# Changes to a minibinder against a DUF4303 protein

The target was a DUF4303 domain-containing protein from Bacteroidota.

Target sequence: MLNEELKDQILQTKLVYLNGYLASLAAINSFSVIGMNYKLFAYNFSDGNIEGAIQNNSYELFGVYPNDWDVELTEVKDWKERLEIELVKPVMQQPSILSDKENETIRDLKSRIKNSINDFITLLEKEFAEISTNIYESTVTKGGFYRIMGIDLVFEIEETKIIFLQILGND

Starting minibinder: MSEVTITDRQKAALVAFEELFDDFIDFLQELLDDDDDDDDDRKEFLKELIEILKDAREQLKSALEQ

This is the structural model for those sequences.
């Protein structure tokens, strides 16, 4: 009982820290593309039913009830590369409000944003990926329009928990 | 020692990220303060973005406080 409560407190502390980092990355990336929303969630599951855990929490994740939304999980081996691509996409765009000259002056800032993205991915790897038994991409297979860009990653931990990373880019 | 190393990596990432926020906000503020800029729509967008970044920086500090 106390051991389980301590483990949950440690997990929540990691989530608060990494979610603070993610919210900050989304704010920076909103400079180029409005509507960035990045978040980590943790859910329990049993009997190997990860898809059910995601569907049961679809209101928090997607703003819809479970019957209106389905996902499919696919194992992903190159999750770091896939995540980096989606987080860097907005950094590589020239914001329409900047001139070519002004965009040149922020080249160093863009490089530092990329470094912060890589720092986040390293922290995510240390906190969750290293203890994961499997990592999946979650793809919406039933429901309405979800996003213009992004990726959903699922880290399976001890066959009892998932960490759901939601990377959303919308207009 | 390994726990200290993890904490040091987190602190270094946070310091670099906070410095990035400051420099990014300073850049946007310089654009907003340019007397030669006559694009009112751009100025309103810059003001909004600066506020979003300041709010995000405040939330980051709050999320990391003990």
């Amino acid at each position: 009982m106390l051991n389980e409560e301590l483990k949950d407190q440690i997990l929540q502390t990691k989530l608060v820290y990494l979610n603070g980092y993610l919210a900050s990355l989304a704010a920076i990336n909103s400079f180029s593309v409005i509507g960035m929303n990045y978040k980590l969630f943790a859910y329990n599951f049993s009997d190997g039913n990860i898809e059910g855990a995601i569907q049961n929490n679809s209101y928090e994740l997607f703003g819809v009830y479970p019957n209106d939304w389905d996902v499919e999980l696919t194992e992903v081996k190159d999750w770091k590369e896939r995540l980096e691509i989606e987080l860097v996409k907005p950094v590589m765009q020239q914001p329409s409000i900047l001139s070519d000259k002004e965009n040149e002056t922020i080249r160093d800032l863009k490089s530092r944003i990329k470094n912060s993205i890589n720092d986040f991915i390293t922290l995510l790897e240390k906190e969750f990926a290293e203890i994961s038994t499997n990592i999946y991409e979650s793809t919406v297979t039933k429901g309405g329009f979800y996003r213009i860009m992004g990726i959903d990653l699922v880290f399976e931990i001890e066959e009892t928990k998932i960490i759901f990373l939601q990377i959303l880019g919308n207009d | 020692m390994s726990e200290v190393t993890i904490t040091d990596r987190q602190k270094a990432a946070l310091v670099a990220f906070e410095e990035l926020f400051d420099d990014f906000i300073d850049f946007l503020q310089e654009l907003l303060d340019d007397d030669d800029d006559d694009d009112d729509d751009r100025k309103e967008f810059l003001k909004e973005l600066i506020e979003i970044l300041k709010d995000a920086r405040e939330q980051l500090k709050s999320a990391l406080e003990q």

All structures and effects on binding described here were computed, not measured.

## Polar contacts and the target loop at Ser30

Step 1 changed the binder by Val4→Asn, Ala13→Lys and Ala56→Gly. Val4 had no lasting contact, Ala13 lay against target Asp119, and Ala56 grazed target Ser24 and Ala27. The calculation favored the result, which became the baseline. Lys13 formed a salt bridge with target Asp119, the Gly56 backbone hydrogen-bonded to target Ser24, and Asn4 stayed unengaged. Either new polar contact could explain the gain.

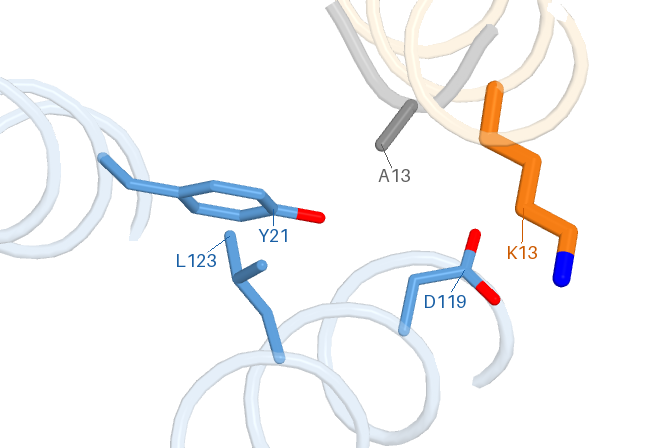
Ala13→Lys beside target Tyr21, Asp119 and Leu123, with the old side chain gray, the new one orange and target residues blue. Each close-up shows one of several predicted models, with close polar atoms joined by dashes; only those that persist from model to model count as bonds in the text.

Step 2 combined Thr5→Val, Phe21→Ile and Leu49→Lys. Thr5 had brushed target Glu127, Phe21 had rested on target Ser24 and Ile28, and Leu49 on target Ser30 and Phe31. The set was predicted to be tolerated, without gain, so the baseline stayed. Val5 met target Thr13 and Lys14, Ile21 kept only Ile28, and Lys49 hydrogen-bonded to the backbone of target Ala27, Ile28 and Ser30. Gains and losses may have cancelled.

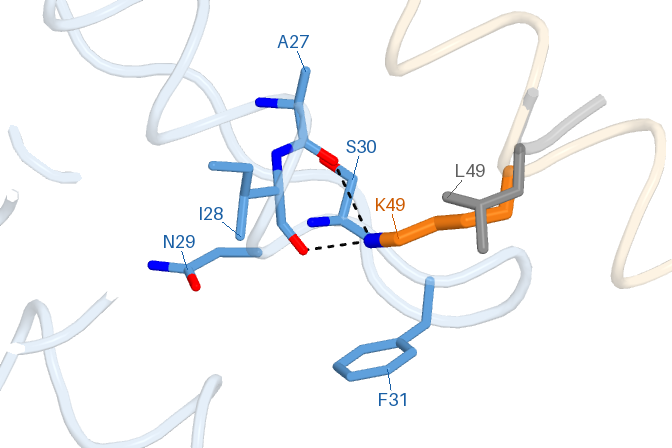
Leu49→Lys with the target stretch from Ala27 to Phe31.

In step 3, Leu49→Lys came with Phe17→Glu and Phe24→Tyr. Phe17 had covered target Tyr21, Ser24, Leu25, Ile28 and Ser116, while Phe24 had touched target Ile28, Phe31 and Leu109. This variant was expected to bind about as well as the baseline and was not kept. Glu17 hydrogen-bonded to both serines but left Leu25 and Ile28. Tyr24 lay against target Ile106 and Leu109, and Lys49 repeated its backbone bonds. The companion changes may have masked a cost at binder position 17.

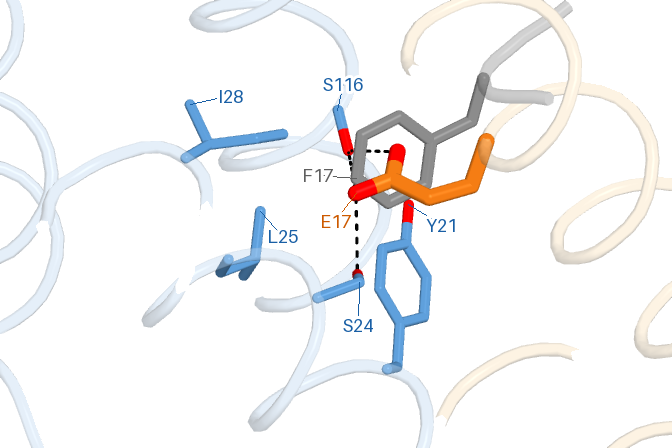
Phe17→Glu among target Tyr21, Ser24, Leu25, Ile28 and Ser116.

Step 4 joined Leu49→Lys to Gln10→Ser and Ala63→Leu. Gln10 had skimmed target Leu123 and Lys126, and Ala63 had touched target Tyr17. The design was predicted to bind more tightly, and all three changes entered the baseline. Lys49 bonded to the backbone of target Ser30, Leu63 spanned target Tyr17 and Gly20, and Ser10 remained marginal. Since Lys49 had brought no net gain in other company, the larger nonpolar surface of Leu63 was a plausible contributor.

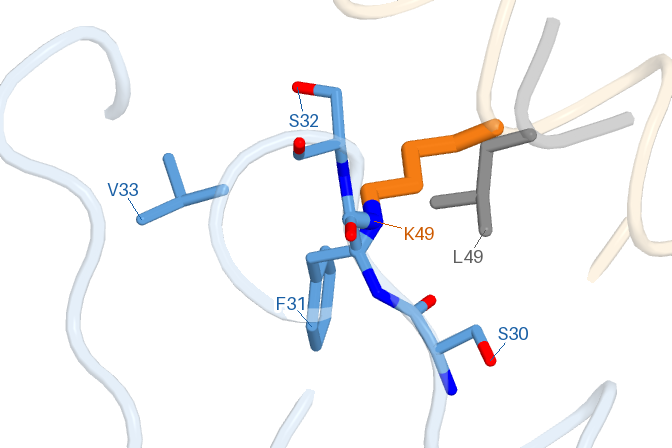
Leu49→Lys beside target Ser30, Phe31, Ser32 and Val33.

## The nonpolar middle of the interface

Step 5 made Phe24→Tyr and Leu31→Ala. In this baseline, Phe24 leaned only on target Leu109, and Leu31 on target Glu102. The pair was predicted to be advantageous and was carried forward. Tyr24 contacted target Ile28, Ile106, Leu109 and Ile113, whereas Ala31 scarcely reached Glu102. A ring seated between two target helices may have helped, although the changes were not tested separately.

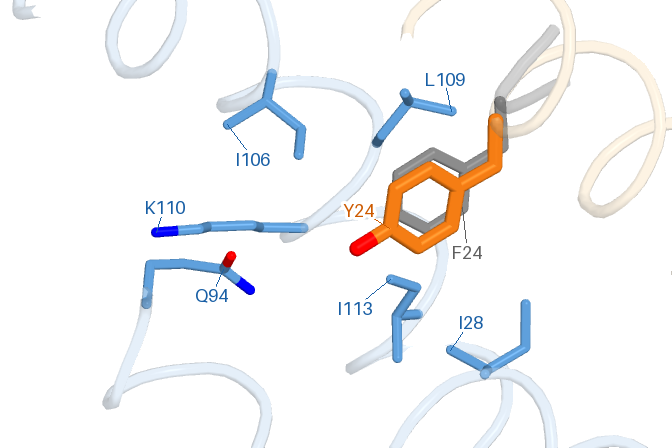
Phe24→Tyr with target Ile28, Gln94, Ile106, Leu109 and Ile113.

Step 6 introduced Ile52→Asn and Leu60→Glu in the binder's second helix. Ile52 had nestled against target Ala27, Ser30 and Phe31, while Leu60 only grazed target Ser24. The calculation strongly disfavored the pair. Asn52 held no steady contact, and Glu60 remained marginal. Losing the nonpolar fit of Ile52 was a likely cause, perhaps compounded by an unpaired charge on Glu60.

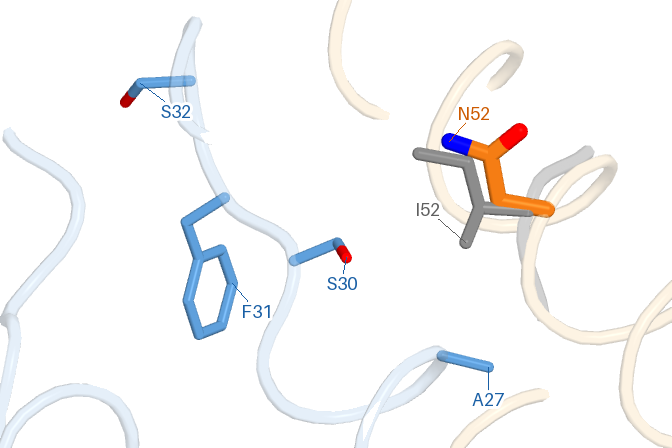
Ile52→Asn near target Ala27, Ser30, Phe31 and Ser32.

Phe17→Glu and Leu63→Gly made up step 7. Phe17 had lain across target Tyr21, Ser24, Leu25 and Ile28, and Leu63 across target Tyr17 and Gly20. The variant was expected to be a weaker binder. Glu17 offered only a hydrogen bond to target Ser116, and Gly63 made just glancing contacts. That bond probably could not repay the lost nonpolar burial, and glycine also tends to destabilize helices.

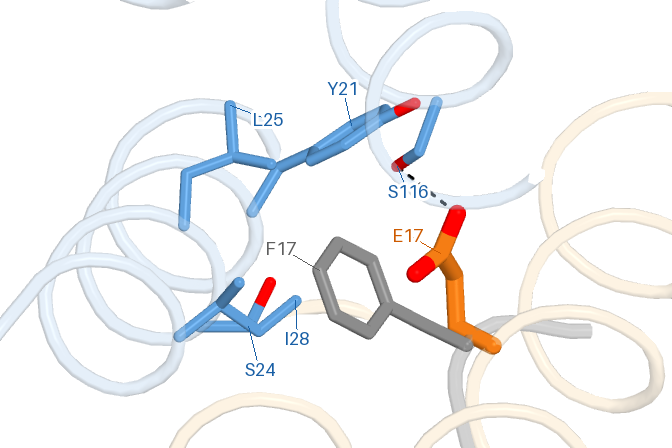
Phe17→Glu facing target Tyr21, Ser24, Leu25, Ile28 and Ser116.

Step 8 tried Glu3→Ala, Phe21→Trp and Asp23→Leu. Glu3 had touched target Ile10, Phe21 had covered target Ser24, Ala27 and Ile28, and Asp23 had formed a salt bridge with target Arg112. Together the changes were predicted to be very damaging. Ala3 lost contact, Trp21 missed Ile28 despite its size, and Leu23 hardly reached Arg112. The broken charge pair and a poorer ring fit were both plausible causes.

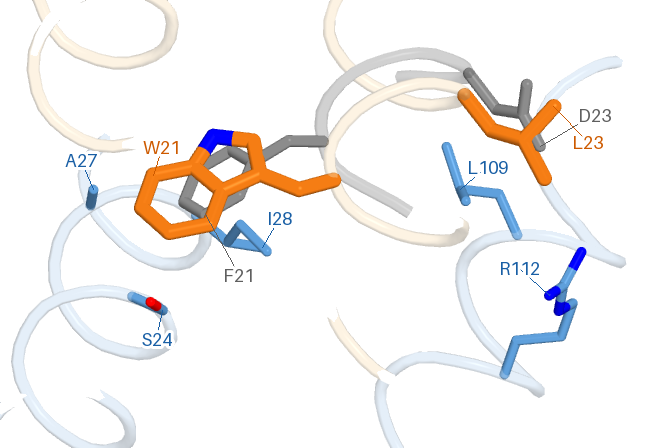
Phe21→Trp and Asp23→Leu with target Ser24, Ala27, Ile28, Leu109 and Arg112.

Step 9 paired Ile6→Met with the reversal Tyr24→Phe. Ile6 had rested on target Glu127, and Tyr24 in the nonpolar patch around target Leu109. The design was predicted to bind more weakly. Met6 kept Glu127, while Phe24 lost target Ile113 but added target Phe31 and Lys110. These contacts did not clearly explain the decline, though it agreed with step 5 in suggesting a preference for tyrosine.

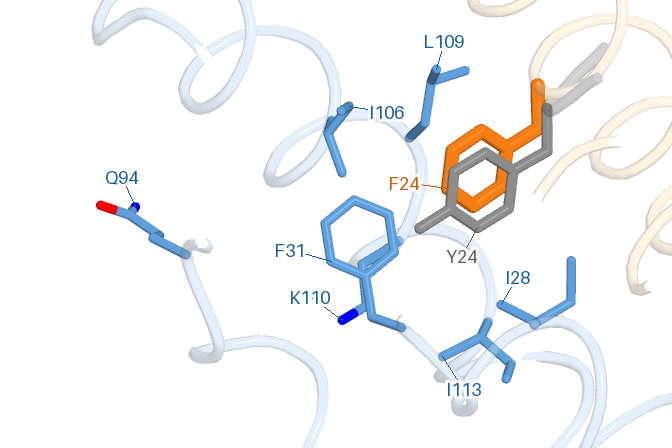
Tyr24→Phe among target Ile28, Phe31, Ile106, Leu109, Lys110 and Ile113.

## The target's tyrosines and the charged rim

Step 10 placed Leu14→Lys and Glu19→Arg on the binder's first helix. Leu14 had sat against target Tyr17 and Tyr21, and Glu19 at the fringe of target Arg112. A much weaker binder was expected. Lys14 had no steady partner, and Arg19 stayed near Arg112. Uncovering the aromatic rings and bringing like charges together could both have contributed.

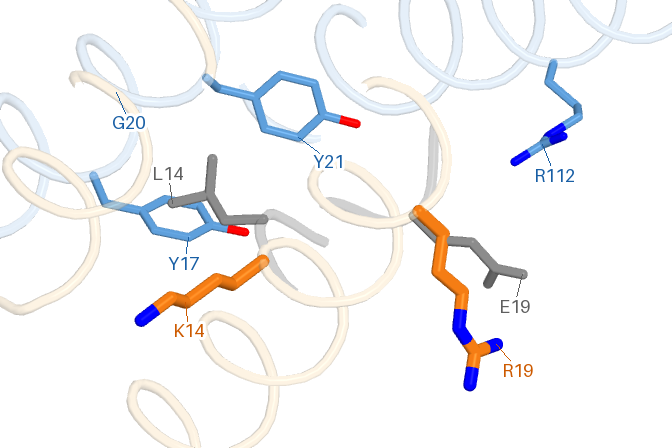
Leu14→Lys and Glu19→Arg with target Tyr17, Gly20, Tyr21 and Arg112.

Step 11 tested Ile6→Leu and Glu48→Lys. Ile6 had contacted target Glu127, and Glu48 had hydrogen-bonded to target Ser32. The changes were predicted to be harmless but no improvement, and the baseline stood. Both new side chains touched the same partners, although the hydrogen bond disappeared, which suggested that it mattered little.

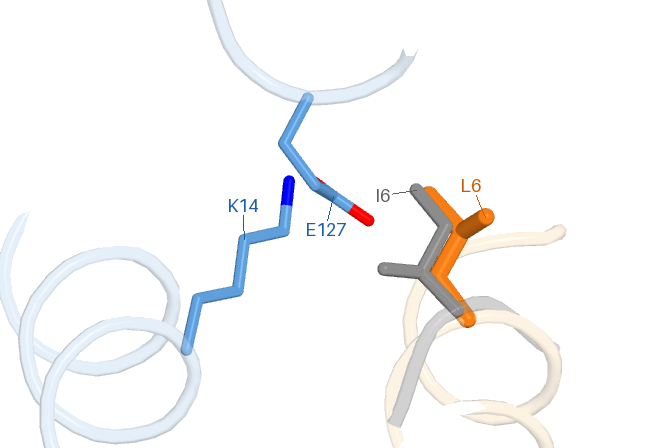
Ile6→Leu near target Lys14 and Glu127.

Step 12 repeated Phe17→Glu and Leu63→Gly, at the positions facing target Tyr21 and Tyr17 respectively, and added Arg42→Lys. Arg42 had lain on target Ile97, bonded to its backbone and formed a salt bridge with target Glu102. This combination was strongly disfavored by the calculation. Glu17 reached only target Tyr21 and Ser116, and Gly63 again made little contact. Lys42 kept the packing and salt bridge but lost the backbone bond. Only Arg42→Lys separated this design from the milder decline of step 7, so arginine appeared useful, probably because its broad charged group could bond to both partners at once.

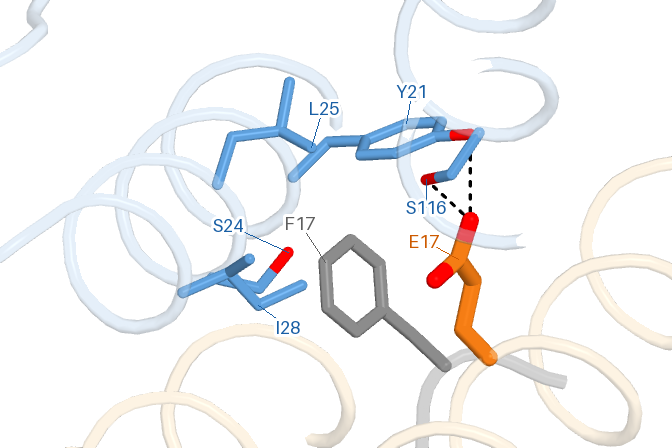
Phe17→Glu alongside target Tyr21, Ser24, Leu25, Ile28 and Ser116.

## Around target Ile28 and Phe31

Step 13 brought Tyr24→Ser, Ala31→His and Leu60→Asn. Tyr24 had bridged target Ile28, Ile106, Leu109 and Ile113, while Ala31 and Leu60 had brushed target Glu102 and Ser24 respectively. The set was predicted to be very harmful. The new serine touched only target Phe31, His31 found no partner, and Asn60 hydrogen-bonded to target Ser24. Serine was probably too small to cover the patch vacated by the ring.

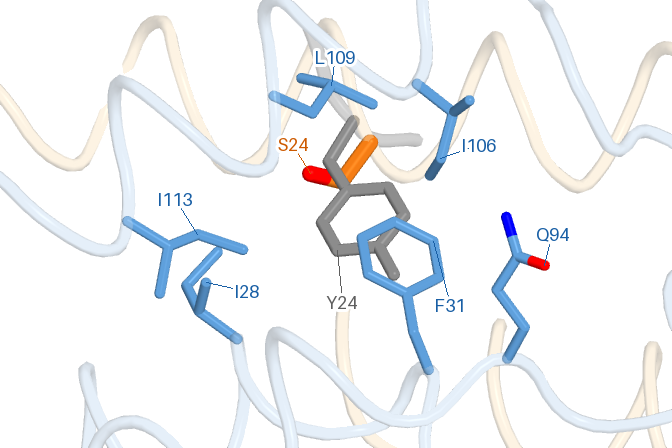
Tyr24→Ser with target Ile28, Phe31, Ile106, Leu109 and Ile113.

Step 14 consisted of Ile6→Val, Phe21→Ile and Ile52→Val. Ile6 had touched target Glu127; Phe21, target Ser24, Ala27 and Ile28; and Ile52, target Ala27, Ser30 and Phe31. The calculation disfavored the variant. Val6 shifted to target Lys126, Ile21 merely skimmed Ser24, and Val52 retained only Ala27. Smaller side chains seemed to loosen the fit, although Ile21 had been tolerated in step 2, where it still reached target Ile28.

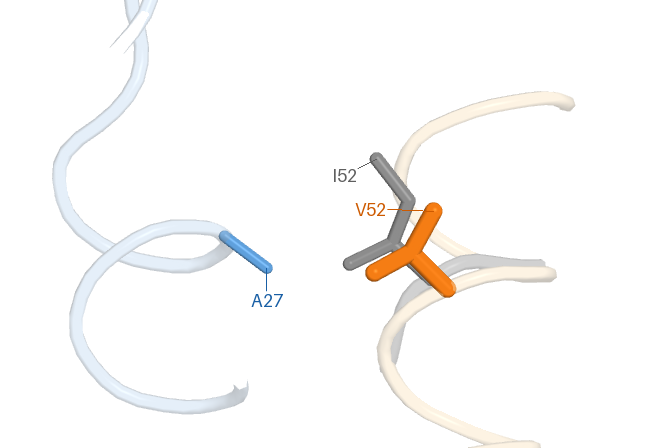
Ile52→Val beside target Ala27, with the old binder laid onto the new pose.

Step 15 made Phe45→Trp and Gln66→Met. Phe45 had fitted against the target loop residues Phe31, Pro95 and Ile97, and the terminal Gln66 had grazed target Tyr17. The result was predicted to bind more weakly. Trp45 kept those loop contacts and added target Leu98, while Met66 settled on target Val16 and Tyr17. These local gains did not explain the outcome. The binder may have shifted, since its Glu3, Lys11 and Lys13 lost contacts elsewhere.

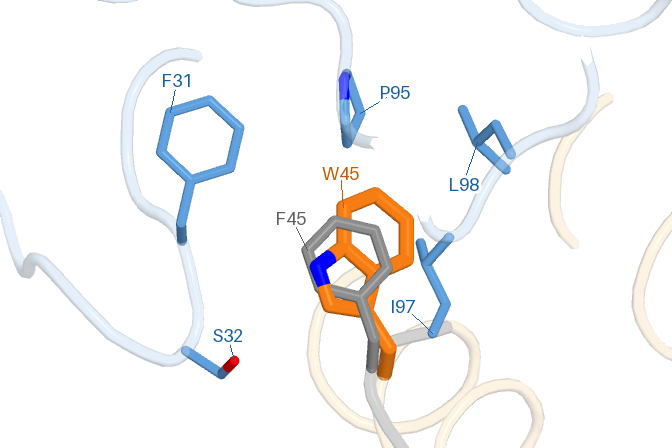
Phe45→Trp among target Phe31, Ser32, Pro95, Ile97 and Leu98.

In step 16 the changes were Phe21→Ile, Ile52→Tyr and Gln66→Ala. Phe21 and Ile52 had shared the surface around target Ala27, and Gln66 had lightly touched target Tyr17. This design was expected to be a far weaker binder. Ile21 again only skimmed target Ser24, Tyr52 held Ala27 but lost target Ser30 and Phe31, and Ala66 made no contact. Alongside the asparagine and valine variants, this suggested that binder position 52 depended on shape as well as nonpolar character.

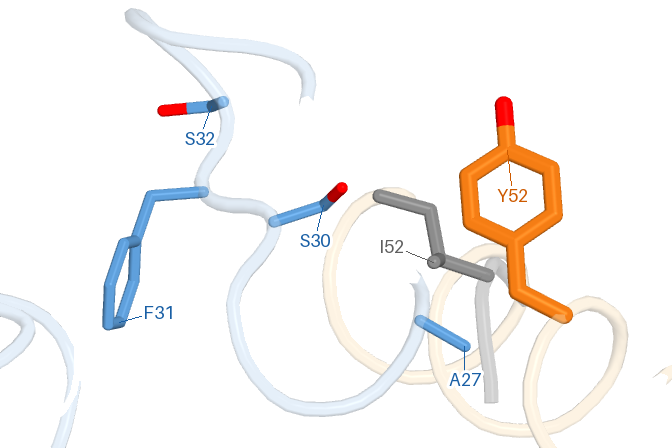
Ile52→Tyr with target Ala27, Ser30, Phe31 and Ser32.

Step 17 combined Met1→Asn and Tyr24→Met. Met1 had rested on target Lys126, and Tyr24 on target Ile28, Ile106, Leu109 and Ile113. The pair was predicted to be harmful. Asn1 lost contact, and Met24 gained target Phe31 but gave up Ile28 and Ile106. A flexible chain probably replaced the ring imperfectly, though the loss of Met1 may also have counted.

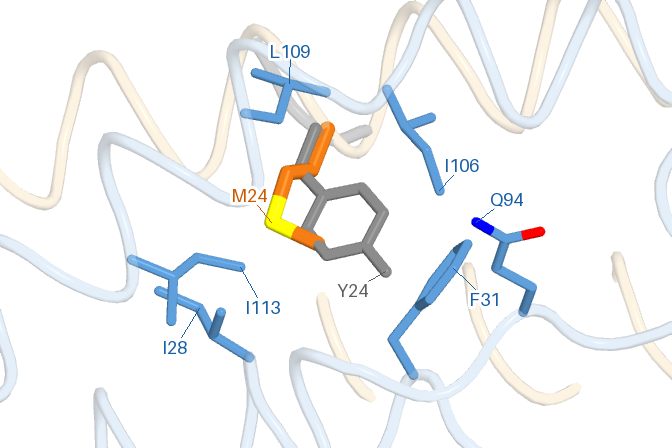
Tyr24→Met among target Ile28, Phe31, Ile106, Leu109 and Ile113.

## The interface as a whole

The best design was the baseline set in step 5, which the calculation strongly favored over the start, with a confidently predicted interface. It carried Val4→Asn, Gln10→Ser, Ala13→Lys, Phe24→Tyr, Leu31→Ala, Leu49→Lys, Ala56→Gly and Ala63→Leu.

Final sequence: MSENTITDRSKAKLVAFEELFDDYIDFLQEALDDDDDDDDDRKEFLKEKIEILKDGREQLKSLLEQ

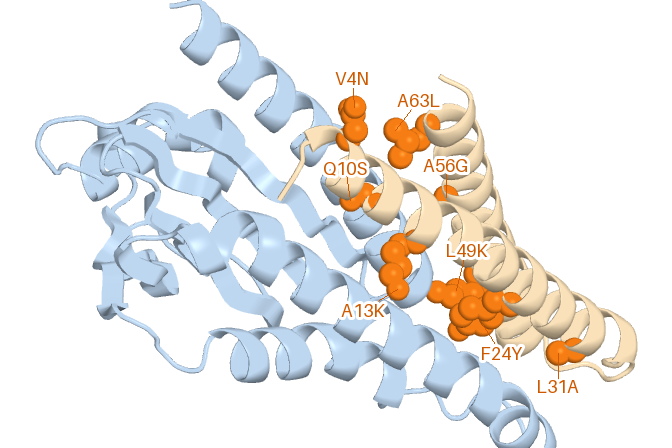
The final complex, with the target pale blue, the binder pale orange and side chains that differ from the start as orange spheres.

The predictions favored a binder with a well-fitted nonpolar face, although grouped changes left most individual preferences as inferences. On the first helix, that meant Leu14 against target Tyr17 and Tyr21, Phe17 and Phe21 around target Ser24 and Ile28, and Tyr24 reaching target Ile106, Leu109 and Ile113. On the second, it meant Phe45 against the target loops, Ile52 beside target Ala27 and Phe31, and Leu63 over target Tyr17 and Gly20.

Around that face, the favored designs gave charged side chains specific partners: Lys13 with target Asp119, Asp23 with target Arg112, Arg42 with target Glu102 and the Ile97 backbone, and Lys49 with the target backbone near Ser30. Binder positions 6 and 48 appeared to allow some variation.

The predictions argued against charged or small replacements within the nonpolar face, against giving up the Asp23 salt bridge or the Arg42 backbone bond, and against assuming that bigger is better. Designs with tryptophan at binder position 21 or 45, or tyrosine at 52, were all disfavored.